# Changing a minibinder against a transcriptional regulator

The target is a transcriptional regulator, possibly just one domain of it, and the binder is a 94-residue minibinder.

Target sequence: MEKQEIKDLLEIIDQQVSSSILGGMHEKYDELEQLGYIEIHKGAVQHSASLTAAGLAHLEELRHHSV

Starting binder: PPNLSPKEKRKVIRQIKRLLKRLQKAMKTDFKEAEKIIKQIGILLDKIGVPADRYVILLEEVLEMAKDPKYSKEFVMRVARRASRQVIRAAENN

Predicted structure:
């Protein structure tokens, strides 16, 4: 997954309390989870996600291009 | 615990917001105070039915970043403000 796509997904998740996984995006969210940037929360109908501290830190790095 | 009225929930949310502001200051100057505040936030989140463990872990991880000299204070404060927003949104949207 490219840096800009990672940034865009982390920003979407950061802006929501309990971000439902976008349709067709399950593999990308699994990759973010494997990288340690998100935690996936299983739901009855849809799963949702929230950022870990590592995810928040990575998002700040991507926003500033400085790490 | 038993369900709080909407009025009681709003009071708890205001307390959480005040504690989050104190936490951001403590992360710069007093890590022991920061640890105490995170526990207090967890107690209040439990009281209003938010999954407290998730947000306590998040805040503790940000505190560990604050202790790590490879991160600048400005960077840590940006992360802490984002983590605080997640806690507030969780409390308000519960």
């Amino acid at each position: 997954m490219e840096k800009q796509e990672i940034k865009d997904l982390l920003e979407i998740i950061d802006q929501q309390v309990s971000s439902s996984i976008l349709g067709g995006m399950h593999e990308k969210y699994d990759e973010l989870e494997q990288l340690g940037y998100i935690e996936i929360h299983k739901g009855a109908v849809q799963h949702s996600a929230s950022l870990t501290a590592a995810g928040l830190a990575h998002l700040e790095e991507l926003r500033h291009h400085s790490v | 615990p038993p369900n709080l009225s909407p009025k009681e929930k709003r009071k708890v949310i205001r307390q959480i917001k005040r504690l989050l502001k104190r936490l951001q200051k403590a992360m710069k100057t007093d890590f022991k105070e920061a640890e105490k505040i995170i526990k207090q936030i967890g107690i209040l989140l439990d009281k209003i039915g938010v999954p407290a463990d998730r947000y306590v872990i998040l805040l503790e991880e940000v505190l560990e970043m604050a202790k790590d000299p490879k991160y600048s204070k400005e960077f840590v404060m940006r992360v802490a403000r984002r983590a605080s927003r997640q806690v507030i949104r969780a409390a308000e949207n519960n």

The target's site centres on a helical face, where nonpolar A53, L56 and A57 lie beside E60, E61, R63 and H64. It also includes the stretch from D14 to V17 and strand residues such as E39, H41 and S50. The binder meets it with helices 3 and 4.

All structures and effects on binding come from computer modelling, with nothing measured. Each mutant is made from the incumbent, the best design so far, and compared with it.

## Mutant 1

F75A with V79N is predicted to be strongly deleterious. In the incumbent, these helix 4 residues together cover target L56, A57, E60 and E61. The mutant has no reliable pose, plausibly because removing a ring and adding a polar amide strips away nonpolar packing.

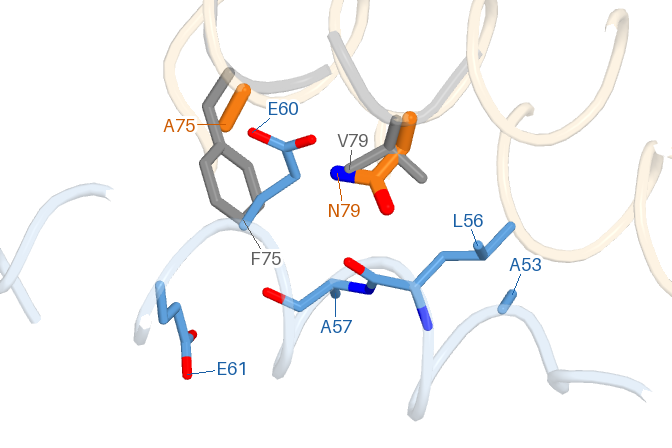
Binder changes F75A and V79N overlaid on the incumbent's pose near target L56, A57 and E60, with old side chains gray, new ones orange and target residues blue. These views use one predicted model apiece and draw its polar contacts as dashes; the description keeps to bonds found in a majority of the models.

## Mutant 2

E61D with R78Q is predicted to be neutral. The shorter binder D61 only grazes target A53. Binder Q78 still rests against target E60 but gives up the arginine's packing and hydrogen bond with H64, which therefore seem dispensable. The incumbent stays.

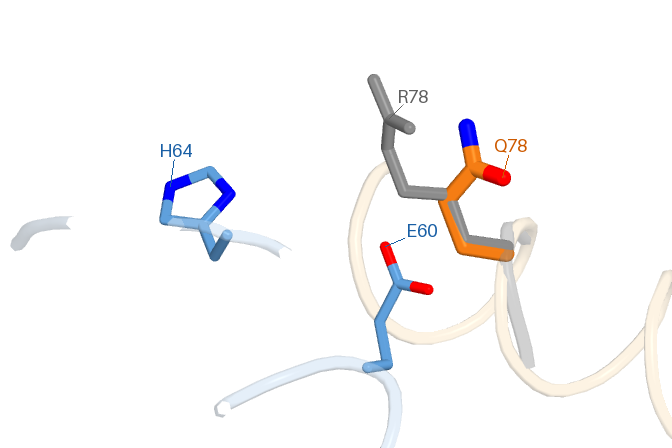
Binder change R78Q beside target E60 and H64.

## Mutant 3

With M65I and V79I, predicted affinity rises. On helix 3, binder I65 lies against target A53, whereas methionine met A57. Binder I79 keeps valine's partners, target L56, A57 and E60, and binder R78 gains a salt bridge to E60, though some packing elsewhere is lost. The branched hydrocarbons may fit this face more snugly, but their contributions cannot be separated. Both changes carry forward.

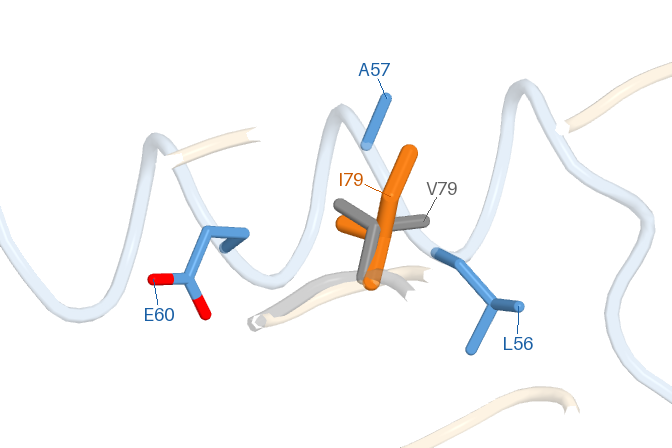
Binder change V79I against target L56, A57 and E60.

## Mutant 4

E61L with F75Y scores far below the incumbent in the prediction, and its placement is uncertain. Binder E61 only brushed target T52 and A53, while F75 lay across A57, E60 and E61. Tyrosine's hydroxyl may be hard to accommodate there, although the leucine could also be responsible.

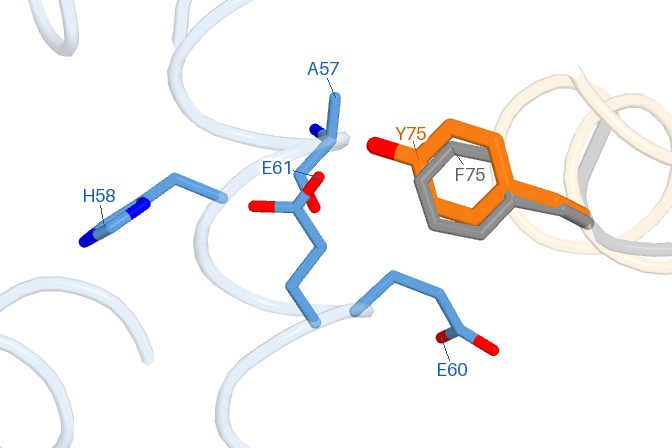
Binder change F75Y overlaid on the incumbent's pose near target A57, H58, E60 and E61.

## Mutant 5

Predicted affinity falls sharply with I79E and R82E, and no dependable pose emerges. Binder I79 covered target L56, A57 and E60, and binder R82 paired with target D14. Carboxylates here would probably bury charge on a nonpolar patch and repel the target's acids.

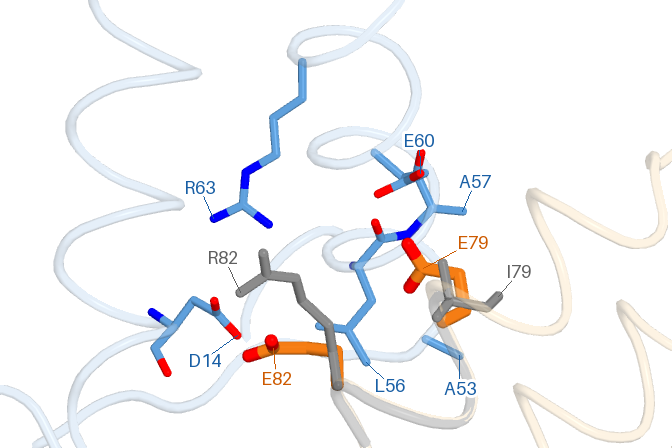
Binder changes I79E and R82E overlaid on the incumbent's pose near target D14, L56, E60 and R63.

## Mutant 6

I65T, Q86R and R89I together come out far behind in the prediction. Binder I65 sat on target A53, Q86 skimmed the surface near L51, and R89 hydrogen-bonded to the Q15 backbone. Threonine is less hydrophobic and isoleucine's side chain cannot donate that bond, but without a trustworthy pose the cause stays open.

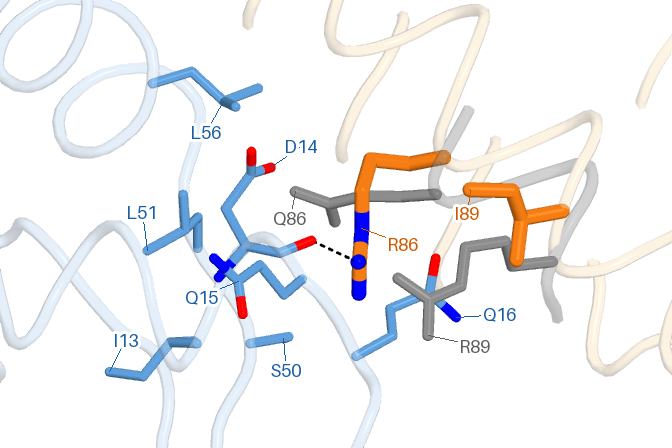
Binder changes Q86R and R89I near target D14, Q15, Q16 and L51.

## Mutant 7

The combination of I79Y, R82W and R89Y is predicted to be highly deleterious, leaving the binder with no settled position. The rings may crowd the area around target L56, where binder I79 fitted. They also remove binder R82's charge pairing with target D14 and replace the arginine that reached the Q15 backbone.

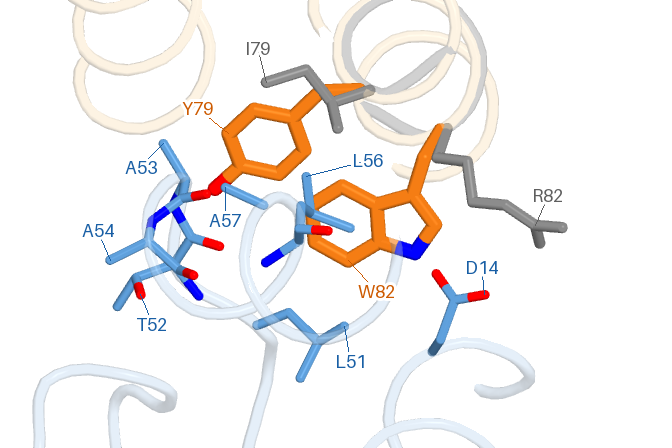
Binder changes R82W and I79Y overlaid on the incumbent's pose near target D14, A53, L56 and A57.

## Mutant 8

For R54L with L58W, predicted affinity is much lower and the pose is unresolved. On helix 3, binder R54 hydrogen-bonded to target H41, and binder L58 nestled against target T52 and A53. Leucine cannot make that bond, and tryptophan may be too bulky for the space.

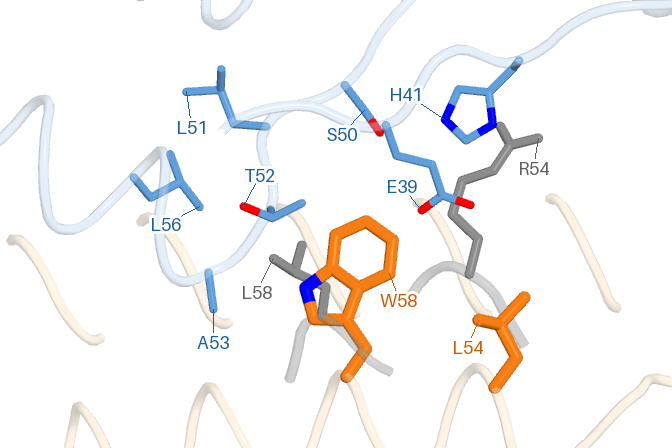
Binder changes L58W and R54L near target H41, T52 and A53.

## Mutant 9

R78K, A83M and R89S score far below the incumbent in the prediction, with no convincing pose. Lysine keeps the charge that paired with target E60. Methionine, however, adds bulk where binder A83 sat just off target L56, and serine probably cannot reach the Q15 backbone. Crowding or lost reach could explain the drop.

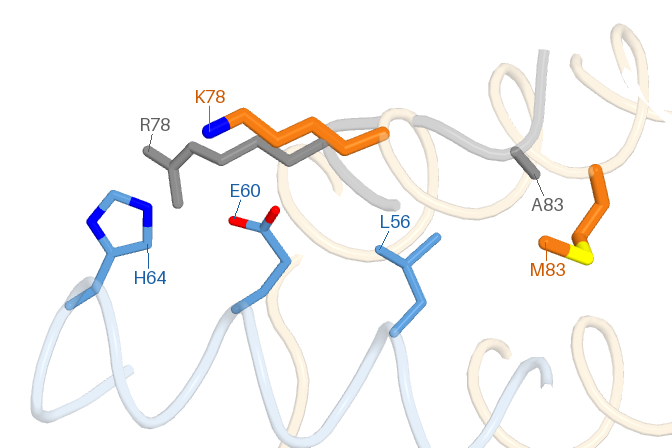
Binder changes R78K and A83M near target L56, E60 and H64.

## Mutant 10

P1S with Y55L comes out ahead in the prediction. Neither binder position, at the N-terminus or in helix 3, touches the target consistently before or after. Elsewhere, binder R54 gains packing against target E39, and binder Q86 hydrogen-bonds to the target's L51 backbone. The effect is presumably indirect. This mutant becomes the incumbent.

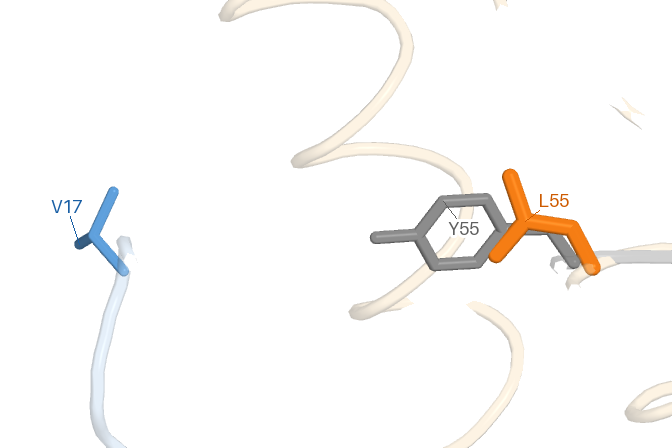
Binder change Y55L, shown with target V17.

## Mutant 11

With L58K, M77Q and A80L, predicted affinity falls. The pose shifts as binder K58 leaves leucine's place on target T52 and A53 for a salt bridge and backbone hydrogen bond with D14. Binder R82 loses its own bridge to D14, and R78 its packing on target E60. Binder positions 77 and 80 make no lasting target contact but could affect how helix 4 sits.

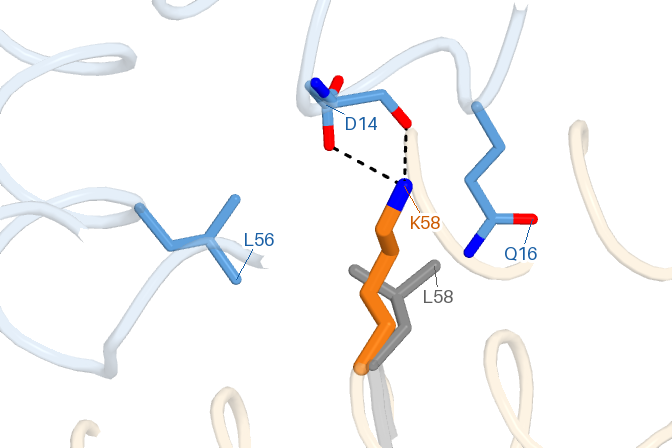
Binder change L58K near target D14, Q16 and L56, with the old binder overlaid on the new pose.

## Mutant 12

R82S, A83W and R89H are predicted to be severely deleterious, and the model cannot place the binder reliably. Binder R82 bridged to target D14, and R89 bonded to the backbone of D14 and Q16. Their shorter replacements probably fall short, while tryptophan may collide with target L56.

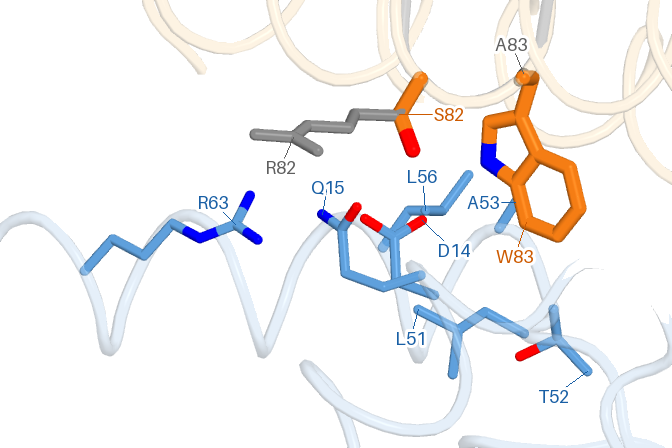
Binder changes R82S and A83W overlaid on the incumbent's pose near target D14, L56 and R63.

## Mutant 13

R54Q with N94Q comes out behind in the prediction. Binder Q54 still touches target E39 but loses arginine's packing on H41 and hydrogen bond to S50. The binder's terminal residue 94 has no stable target contact, so lost reach at 54 is the likelier explanation.

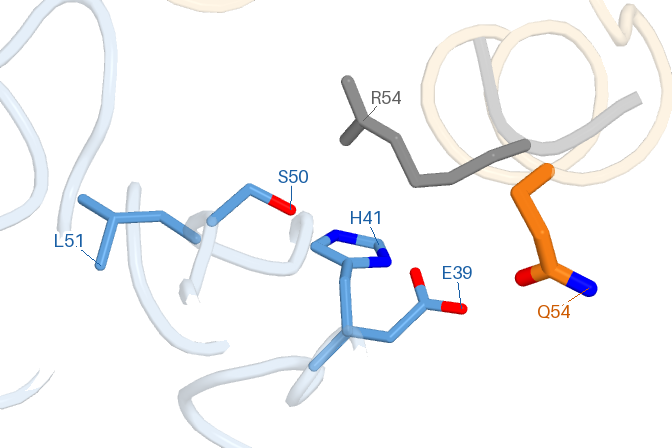
Binder change R54Q near target E39, H41 and S50.

## Mutant 14

Predicted affinity is essentially unchanged by F31L with V62I. Binder position 31, in helix 2, stays off the interface. Binder I62 settles against target A53, which valine only grazed, but the pair brings no net gain and is not kept.

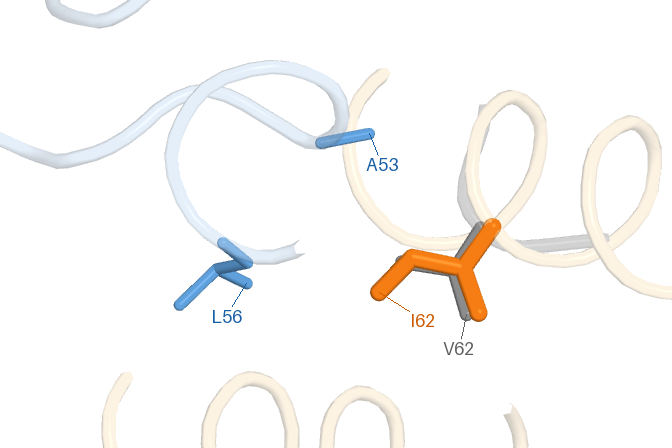
Binder change V62I beside target A53 and L56.

## Mutant 15

R54K with R78V scores below the incumbent in the prediction. Binder K54 forms a salt bridge with target E39 but lets go of H41 and S50. Binder V78 touches target E60 without pairing with its charge. Since glutamine at 78 was tolerated earlier, the loss may owe more to position 54, where charge alone may not replace arginine's broad guanidinium group.

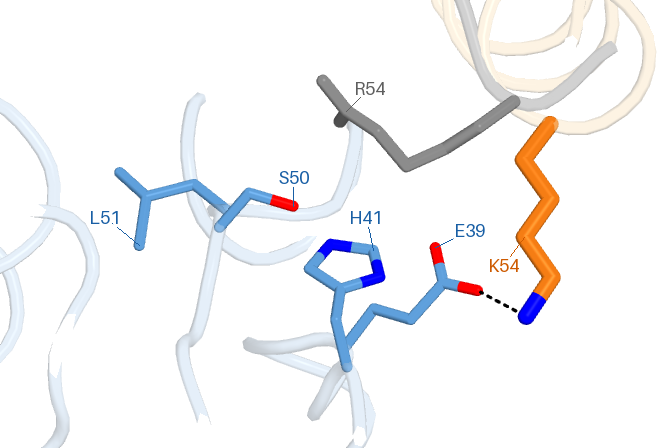
Binder change R54K near target E39, H41 and S50.

## Mutant 16

Predicted affinity is far lower with R54Q, L58K and V62I. The pose shifts, and binder K58 again engages target D14 while R82 releases it. Binder Q54 trades target E39, H41 and S50 for Q16, and I62 only skims target L56. Binder I79 also loses its packing on L56. Weaker anchoring on both the strands and the helical face may outweigh the lysine's bonds.

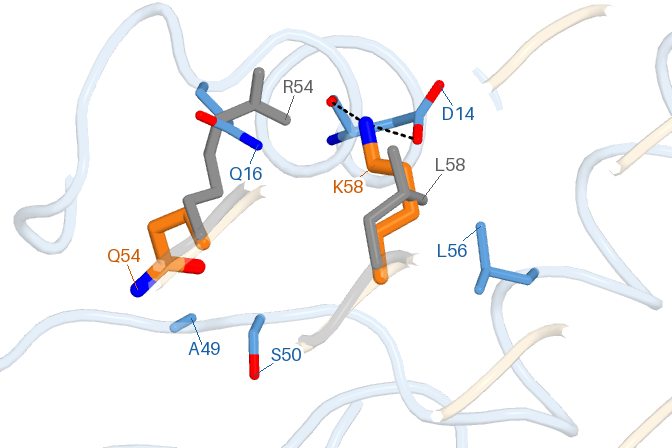
Binder changes L58K and R54Q near target D14, Q16 and S50, with the old binder overlaid on the new pose.

## Mutant 17

L58K, I65L and A90V together are predicted to be beneficial. The pose shifts, with binder K58 again taking target D14 from R82. Binder L65 extends from target A53 to A57, and V90 in helix 4 reaches target V17, where alanine had no steady contact. Binder R54 gains a hydrogen bond to target S48, though binder E61 comes close to the like-charged target E39. Given the earlier L58K mutants, the added nonpolar packing may be what makes this pose favorable. All three changes are kept.

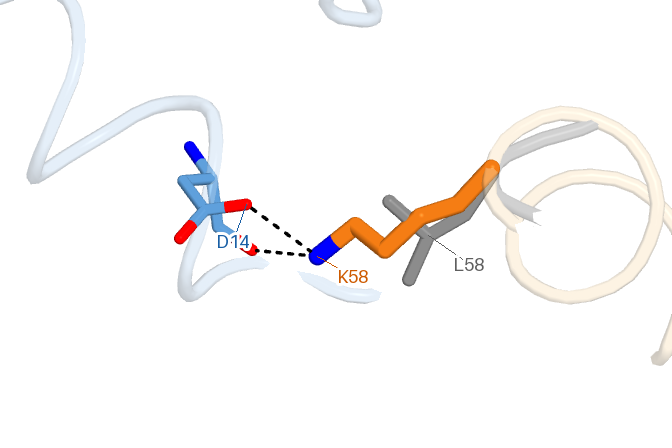
Binder change L58K beside target D14, with the old binder overlaid on the new pose.

## What this target wants

Mutant 17 is the best design overall, with a confidently modelled interface and predicted affinity far above the start. Relative to the start it carries P1S, Y55L, L58K, M65L, V79I and A90V.

Final binder: SPNLSPKEKRKVIRQIKRLLKRLQKAMKTDFKEAEKIIKQIGILLDKIGVPADRLVIKLEEVLELAKDPKYSKEFVMRIARRASRQVIRVAENN

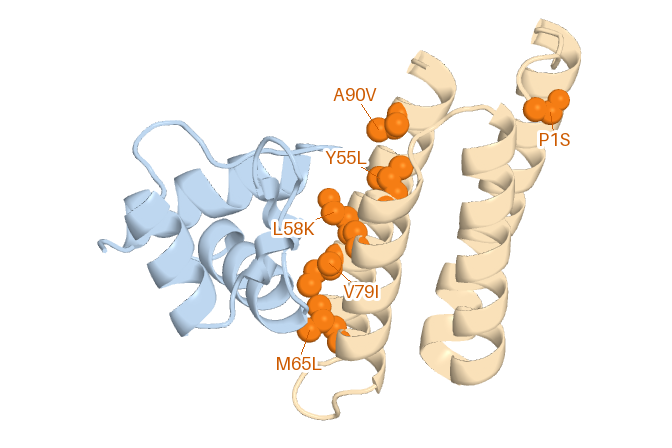
The final complex, with the target pale blue, the binder pale orange and side chains that differ from the start as orange spheres.

The predictions favor nonpolar cover for the target's helical face: binder L65 on A53 and A57, F75 across A57, E60 and E61, and I79 on L56. Binder V90 adds a small hydrophobic contact with target V17.

Around this patch they favor long, basic side chains. Binder R54 reaches the target's strands at H41 and S48, R78 and R82 pair with target E60, and K58 pairs with target D14. Position 78 appears to tolerate glutamine, and K58 comes out ahead only alongside L65 and V90.

Because changes came in groups, the warnings apply to combinations. The predictions disfavor mutants that replace binder R54, F75, R82 or R89, put polar or aromatic residues at 79, or enlarge A83 beside target L56.